# Antibody replacements against a Guyparkeria DUF3024 protein

The target is a DUF3024 domain-containing protein from Guyparkeria. Its site spans helices, strands and loops, mixing charged side chains with hydrophobic ones.

Target sequence: MAWNELDRRRAERQVADFVESRRPPVALREQLDIGYRLDGREIELFEFRRSMRGHRIEEDFARLVYVMSRSVWKLYWKPSGARWRRYSPMPEAARLEALLQEIDEDPNACFFG

Starting antibody Fv: VH: QVQLQESGPGLVKPSETLSLTCTVSGFSVSDSNWHWVRQAPGKGLEWLGVIMKLGTILINTPFTSRLTISVDTSKNQFSLKLSSVTAADTAVYYCARFDVGEGYHWGQGTLVTVSS VL: EIVLTQSPDFQSVTPKEKVTITCRASQSVRKRLHWYQQKPDQSPKLLIKHASTLESGIPSRFSGSGSGTDFTLTINSLEAEDAATYYCQQDYTWSWTFGQGTKLEIK

The predicted pose of the binder on its target:
Amino acid sequence: MAWNELDRRRAERQVADFVESRRPPVALREQLDIGYRLDGREIELFEFRRSMRGHRIEEDFARLVYVMSRSVWKLYWKPSGARWRRYSPMPEAARLEALLQEIDEDPNACFFG
Amino acid sequence: QVQLQESGPGLVKPSETLSLTCTVSGFSVSDSNWHWVRQAPGKGLEWLGVIMKLGTILINTPFTSRLTISVDTSKNQFSLKLSSVTAADTAVYYCARFDVGEGYHWGQGTLVTVSS
Amino acid sequence: EIVLTQSPDFQSVTPKEKVTITCRASQSVRKRLHWYQQKPDQSPKLLIKHASTLESGIPSRFSGSGSGTDFTLTINSLEAEDAATYYCQQDYTWSWTFGQGTKLEIK
Repeated sequence: MAWNELDRRRAERQVADFVESRRPPVALREQLDIGYRLDGREIELFEFRRSMRGHRIEEDFARLVYVMSRSVWKLYWKPSGARWRRYSPMPEAARLEALLQEIDEDPNACFFG
Repeated sequence: QVQLQESGPGLVKPSETLSLTCTVSGFSVSDSNWHWVRQAPGKGLEWLGVIMKLGTILINTPFTSRLTISVDTSKNQFSLKLSSVTAADTAVYYCARFDVGEGYHWGQGTLVTVSS
Repeated sequence: EIVLTQSPDFQSVTPKEKVTITCRASQSVRKRLHWYQQKPDQSPKLLIKHASTLESGIPSRFSGSGSGTDFTLTINSLEAEDAATYYCQQDYTWSWTFGQGTKLEIK
């Protein structure tokens, strides 16, 4: 049994800390901000943007899924819009931190542009 | 092969509005983040702002009252307007975008002189 | 805002010498620090991306190192054509910042 409440709390702390460290300055958050959702063993990262017409739009940009049978996290992104695709440069890692670091650095402009 | 080309008047009178357009070829203007950067003669590079996918605009703080950025998807262009210009706004203006394969793509730059 | 501070502002150098330029960020930018060369009347030209990756077509005498807040651009054997102004730039945040520039001149 590799996934329990302690594992969930640890994962949520890691992603919450990442999100907080990556948020834009408070003054810009009306135009652009980021957040996360944790549901089961899945983490979705999303951003809030203000469109040209002034509407606040929510867009998911990263999905991380823990696979118990293999004890790894998988990383997905949306290269052409609505469909999740495997993130080929680093599709999986044993530690969530490794995938969050890849997202943070964003060497291929896949998550933050 | 993404290419960026700045265009607009090379001379603008003080107190008037500077207006520039960046024409994008080889890529849809709707699918990336597009930046404006300027450089006054003999000075360093100064980031002005970005128009992002879905139309979100971030403007560098000193310019929030005077600078607007817009996009025209039908012409595959994005533009800037800087109002109430003075001689301090004389600069080469660049448009730019990140390309994963080739790094940052910069236009050739266009000199705008603010003078009577 | 992330401030990038370069050192030195100016250096007069002799061909064949090793030149080191530093860039310090006011907070961590991970490896999202890029180096540009700019010659008079030209657009900035990317030399090094992501702290240490040499851009295609750039001579191997150029190298970059660093992560977090402290970064270095090195020119191992200066050529006459390397006389230019060099900038660091971060794109870790949605807003870009540039270092103030380092001007290299040939002695």

All structures and binding changes here are computed, and none is confirmed by measurement. Numbering is sequential along each chain, with no antibody scheme. Binder residues carry VH or VL, and all others belong to the target. Each mutant is built on the baseline, the best design so far.

## VH G to E at position 55, VL W to Y at position 94

Does this pair change the binder's hold on the target? Yes, it is predicted to hold better.

VL W94 packs against P24, L32 and F112. Tyrosine trades F112 for I34 and hydrogen-bonds to E47, plausibly suiting a hydrophobic patch with an acidic edge. VH E55 rests on target M52, which glycine only grazes. Neither replacement can take sole credit, and both enter the baseline.

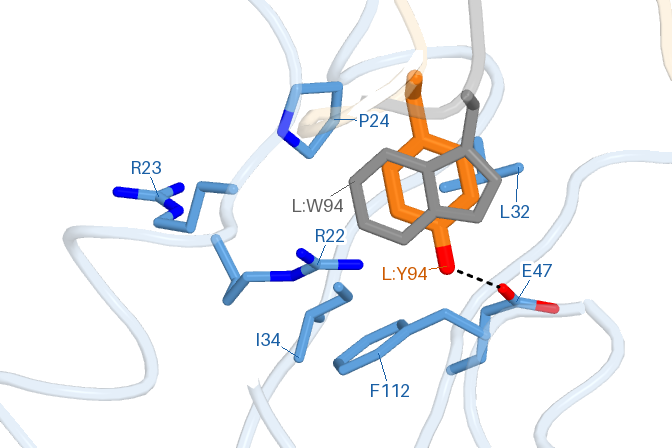
VL W to Y at position 94, with the old side chain gray, the new orange, and target residues including P24, L32, I34 and E47 blue. In every panel, a dashed line is a polar contact in that particular model; the text follows the consensus of the predictions, so the two can differ.

## VL W to Y at position 96

Should we worry about this replacement? No, predicted binding stays about the same.

Neither ring makes lasting contact with the target, which probably explains the indifference. The baseline stands.

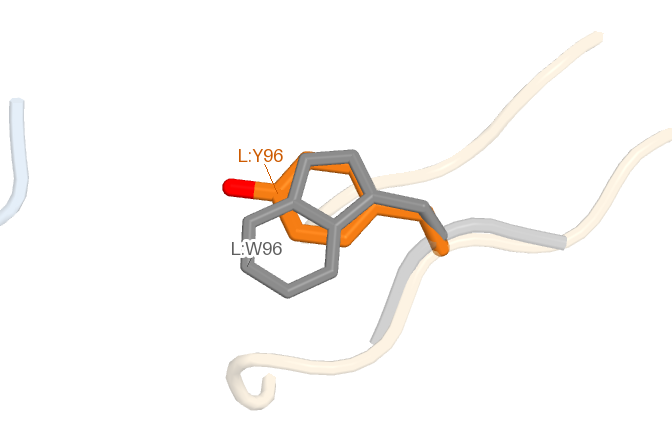
VL W to Y at position 96, with no target residue near enough to draw.

## VH E to M at position 55, VL R to S at position 30

True or false: this mutant binds less tightly than the baseline? False; it is predicted to bind more tightly.

VH M55 keeps the contact with target M52, perhaps a better hydrophobic match than glutamate. VL S30 gives up arginine's salt bridge to D104 and only brushes D104 and E105, so the contacts do not fully explain the gain. Both replacements carry forward.

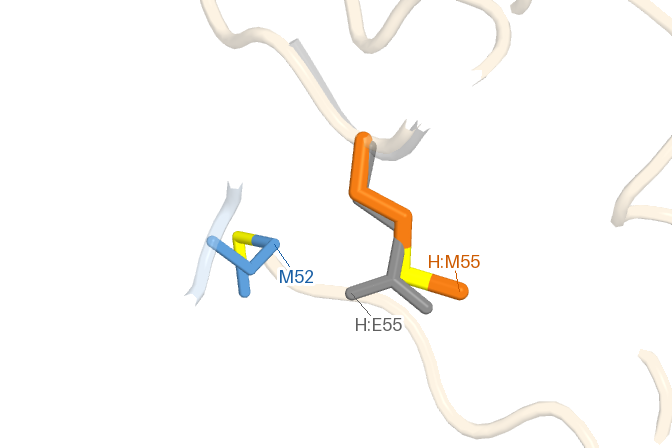
VH E to M at position 55, beside target M52.

## VL S to Y at position 30

Is this replacement likely to strengthen binding? No, it is predicted to weaken it greatly.

Tyrosine reaches Q101, D104 and E105 and hydrogen-bonds to D104, far more contact than serine makes. However, VL R32 switches its hydrogen bonding from the G113 backbone to those of E105 and D106, and VL T93 leaves R22. The ring may disturb its neighbours. Serine stays.

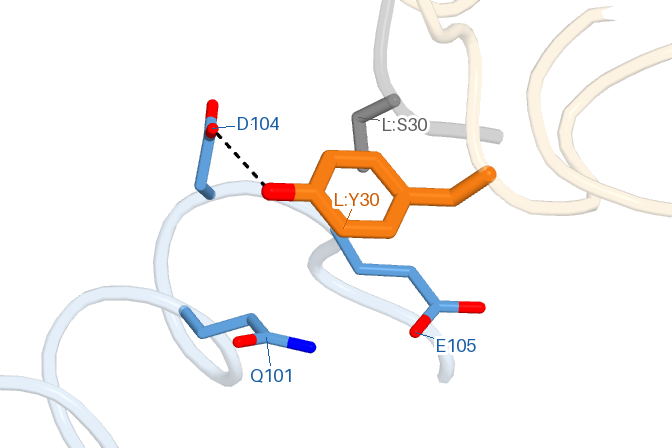
VL S to Y at position 30, near Q101, D104 and E105.

## VL Y to L at position 92, VL S to D at position 95

Does this mutant hold the target any differently? Yes, its computed hold is far weaker.

VL L92 retains the contacts with R22 but loses tyrosine's packing and hydrogen bond with D104. VL D95 lies against P25 as serine does, putting a charge beside a nonpolar ring. Either could be costly, and neither is kept.

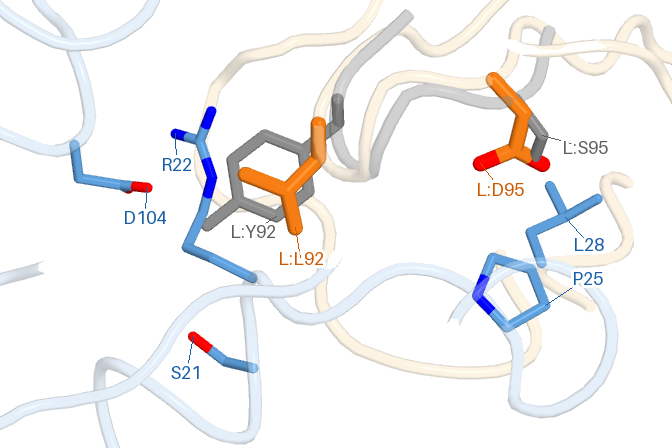
VL Y to L at position 92 and S to D at position 95, near R22, P25 and D104.

## VH L to Q at position 54, VL S to F at position 95

Is there reason to worry about this pair? Yes, binding is predicted to worsen.

VH Q54 settles against R49, which leucine only skims, and VL F95 extends from P25 to P24 and L28. Meanwhile, VH K53 loses its backbone hydrogen bond to R49 and VH L58 leaves L28. The new contacts may displace better ones. The baseline stands.

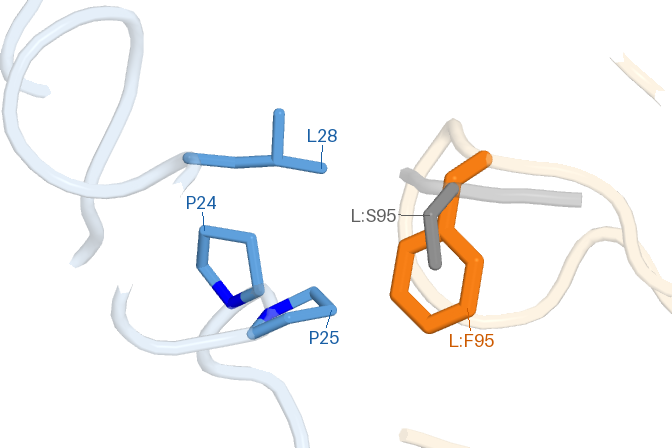
VL S to F at position 95, near P24, P25 and L28.

## VH L to F at position 58, VL S to Y at position 30

True or false: this pair loosens binding? True, predicted binding is far weaker.

No reliable pose emerges, so the new contacts are unknown. VL Y30 already fares badly alone, leaving it unclear whether phenylalanine can stand in for VH L58 against L28 and L32. Both are dropped.

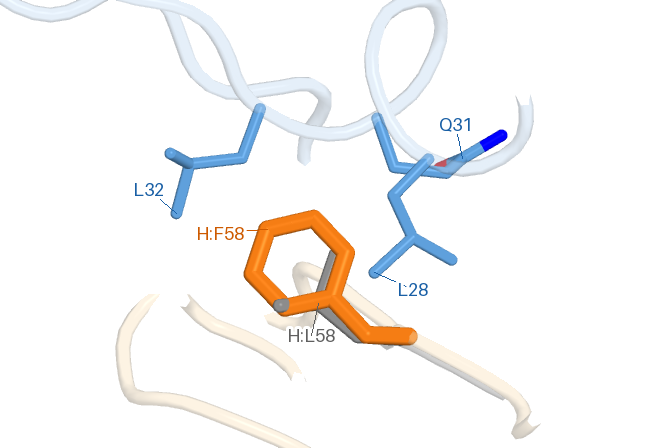
VH L to F at position 58, laid onto the baseline pose near L28, Q31 and L32.

## VL Y to W at position 92, VL Y to L at position 94

Is stronger binding likely here? No, much weaker binding is expected.

The mutant cannot be placed confidently. The baseline tyrosines hydrogen-bond to D104 and E47, and removing both hydroxyls is a plausible cause. The tyrosines stay.

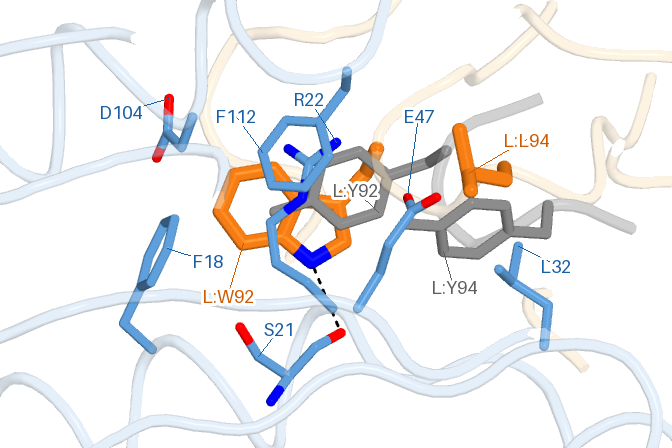
VL Y to W at position 92 and Y to L at position 94, near R22, L32, E47 and D104.

## VH L to S at position 58, VL T to M at position 93

Do these replacements alter the binder's grip? Yes, the modelled grip is far weaker.

VH S58 keeps L28 but loses L32, while VL M93 keeps R22 but loses R23. VL Y94 also loses its I34 contact and E47 hydrogen bond, suggesting that the disruption spreads. Neither replacement is kept.

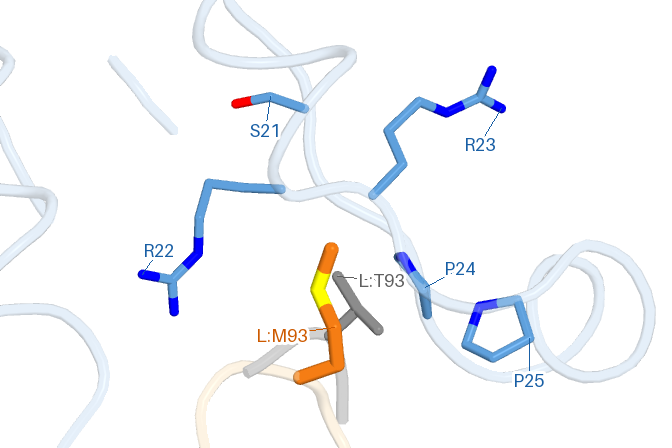
VL T to M at position 93, near R22, R23 and P24.

## VL Y to Q at position 92, VL Y to S at position 94

Should this pair concern us? Yes, binding is predicted to worsen sharply.

There is no dependable pose to inspect. Both new side chains can hydrogen-bond, but polarity alone probably cannot replace the reach and packing of the rings against R22, P24 and L32. The baseline stands.

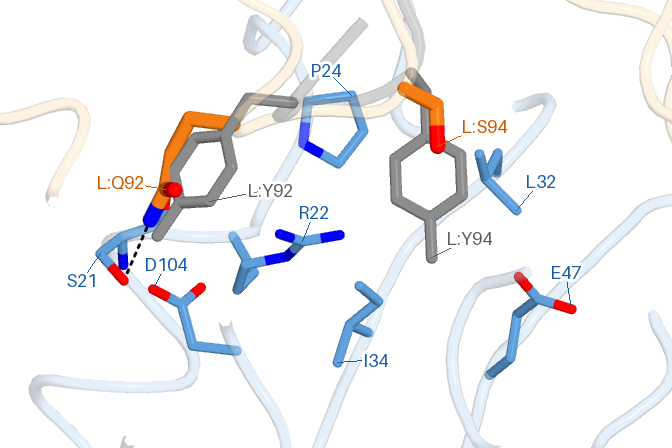
VL Y to Q at position 92 and Y to S at position 94, near R22, P24, L32, E47 and D104.

## VH M to G at position 55

True or false: this mutant binds less tightly? False; the prediction is tighter binding.

Glycine gives up methionine's packing against target M52, but VH L54 gains a backbone-to-backbone hydrogen bond with that residue, and VL Y94 adds packing against E47. Glycine's flexibility may let the loop lie closer. This return to the starting residue enters the baseline.

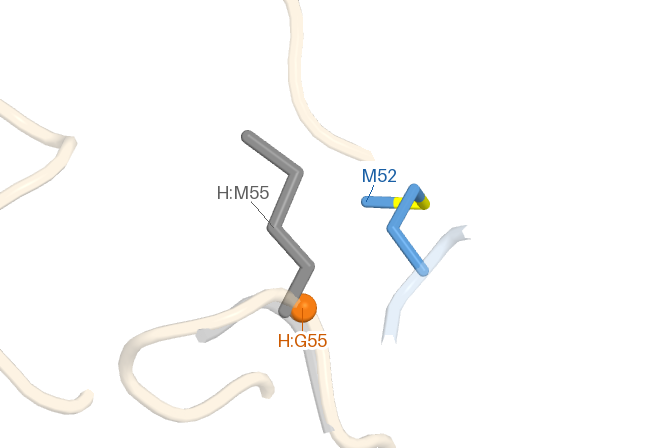
VH M to G at position 55, beside target M52.

## VH T to Y at position 56, VL K to Y at position 31

Is this pair likely to tighten binding? No, it is predicted to weaken it.

VH T56 sits against Q31 and R49 and hydrogen-bonds to the R50 backbone. Tyrosine instead meets L32, E47 and R49, the pose shifts, and VH L54 loses its backbone bond. VL position 31 hardly reaches E105 either way, so VH Y56 is the likelier cause. Both are dropped.

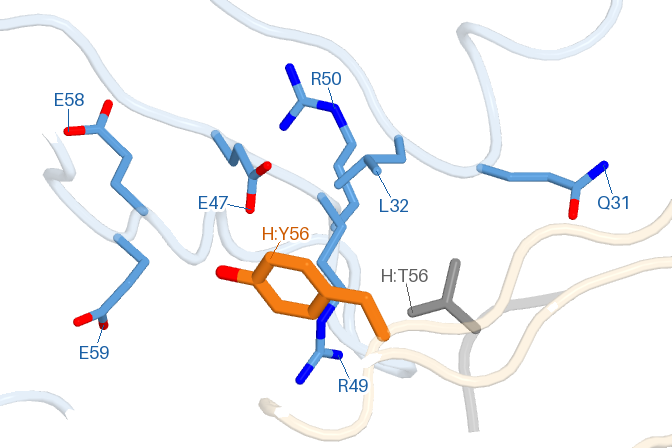
VH T to Y at position 56, near Q31, L32, E47, R49 and R50.

## VH T to H at position 56, VL R to W at position 32

Does the hold change with this pair? Yes, it is computed to be far weaker.

The pose is too uncertain to read. Rings replace residues that hydrogen-bond to the backbone at R50 and G113, and either might crowd the interface. The baseline stands.

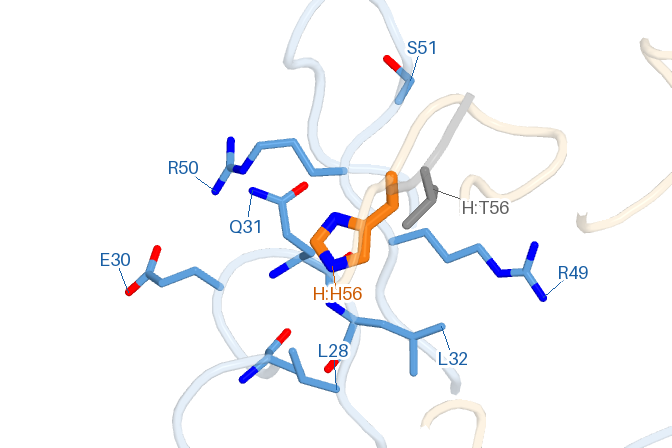
VH T to H at position 56, laid onto the baseline pose near Q31, R49 and R50.

## VH T to V at position 56, VL Y to W at position 94

Need we worry about this mutant? Yes, predicted binding falls steeply.

VH V56 resembles threonine in shape but lacks the hydroxyl for R50, and touches only L32. VL W94 loses I34 and E47, lying along R23, P24, P25 and L32 in a shifted pose. The lost hydrogen bonds may be what aligns the binder. Neither replacement is kept.

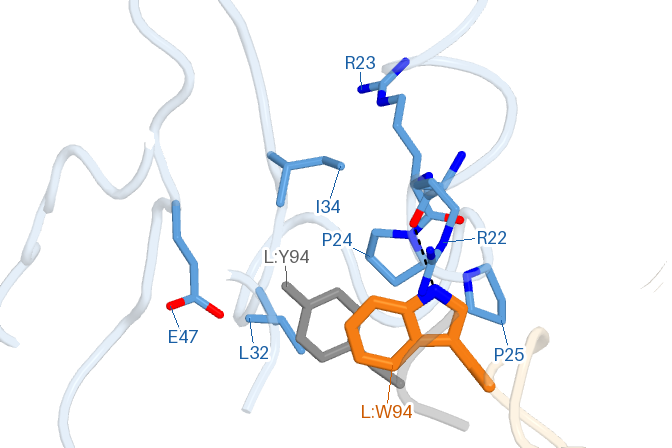
VL Y to W at position 94, near P24, L32, I34 and E47.

## VH L to H at position 54, VL R to S at position 32

True or false: this pair weakens binding? False; predicted binding is roughly equal.

VH H54 exchanges the backbone bond with target M52 for packing against R49. VL S32 loses the G113 hydrogen bond but removes a positive charge near R22. Gains and losses may cancel, and the baseline stands.

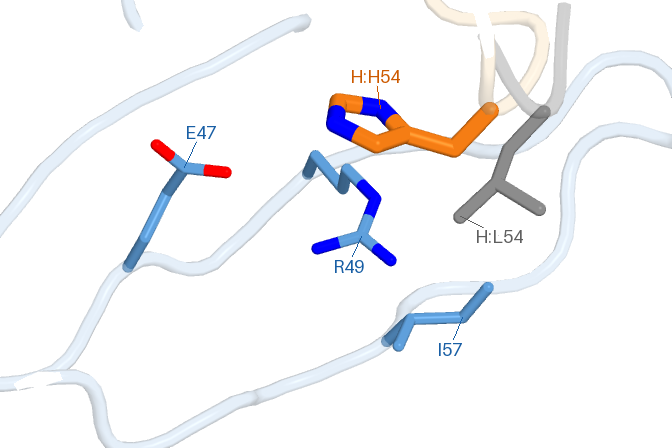
VH L to H at position 54, near E47, R49 and I57.

## VH G to M at position 55, VL S to H at position 30

Is this mutant likely to bind more strongly? No, it is expected to bind far more weakly.

VH M55 rests on target M52 again, undoing a favorable replacement. VL H30 contacts D104 and E105 and hydrogen-bonds to D104, while VL T93 loses R22 and R23, echoing the disturbance seen with VL Y30. Both are dropped.

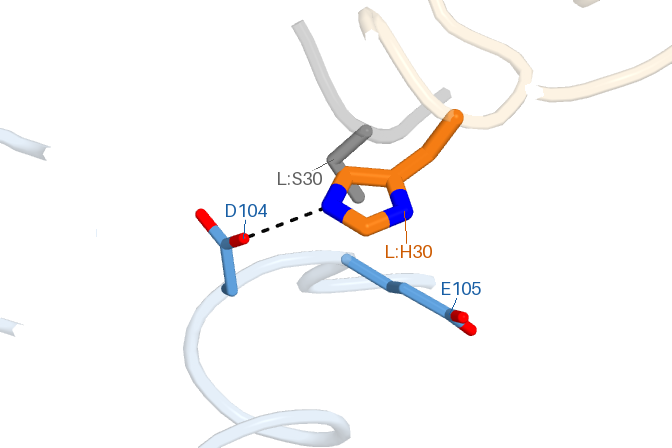
VL S to H at position 30, near D104 and E105.

## VH L to D at position 54, VL R to L at position 32

Does this pair affect the binder's hold? Yes, the predicted hold is far weaker.

The baseline residues hydrogen-bond to target M52 and G113, but no trustworthy pose shows what their successors do. Since histidine and serine are tolerated together here, the incoming chemistry is the likelier problem. Neither replacement is kept.

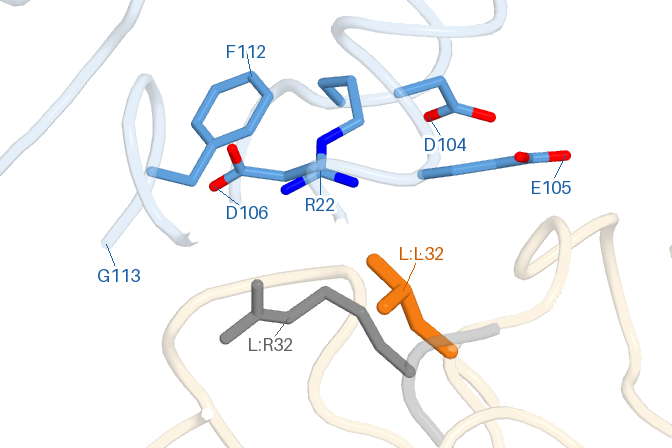
VL R to L at position 32, near R22, D104, E105, D106 and G113.

## The final design and what the target wants

Best design overall: VH: QVQLQESGPGLVKPSETLSLTCTVSGFSVSDSNWHWVRQAPGKGLEWLGVIMKLGTILINTPFTSRLTISVDTSKNQFSLKLSSVTAADTAVYYCARFDVGEGYHWGQGTLVTVSS VL: EIVLTQSPDFQSVTPKEKVTITCRASQSVSKRLHWYQQKPDQSPKLLIKHASTLESGIPSRFSGSGSGTDFTLTINSLEAEDAATYYCQQDYTYSWTFGQGTKLEIK

It differs from the start by VL R to S at position 30 and VL W to Y at position 94. It is predicted to bind far better, with a confidently modelled interface.

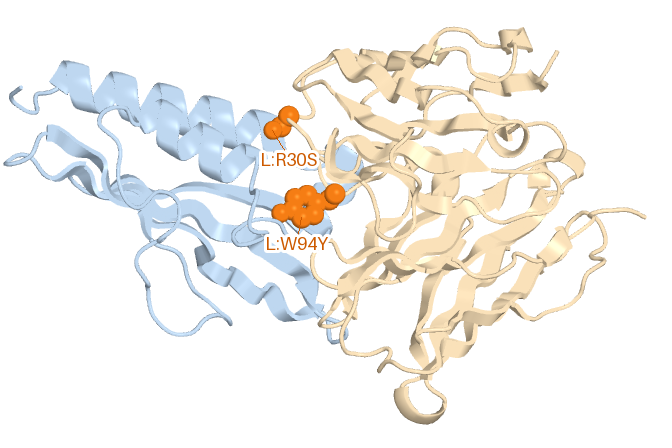
The final complex, with the target pale blue, the binder pale orange, and side chains that differ from the start as orange spheres.

The predictions favor an interface carried by VL CDR3 and VH CDR2. VL positions 92 and 94 do best with tyrosines, which combine ring packing with hydrogen bonds to D104 and E47. VH position 56 suits threonine's small hydroxyl-bearing side chain, and VH position 58 suits leucine against L28 and L32. These preferences are inferred from paired replacements.

Single replacements favor glycine over methionine at VH position 55 and serine over tyrosine at VL position 30, while VL position 96 accepts either ring tried. The predictions argue against rings at VL position 30 or VH position 56, against removing the interface hydroxyls, and against adding contacts at the expense of existing ones.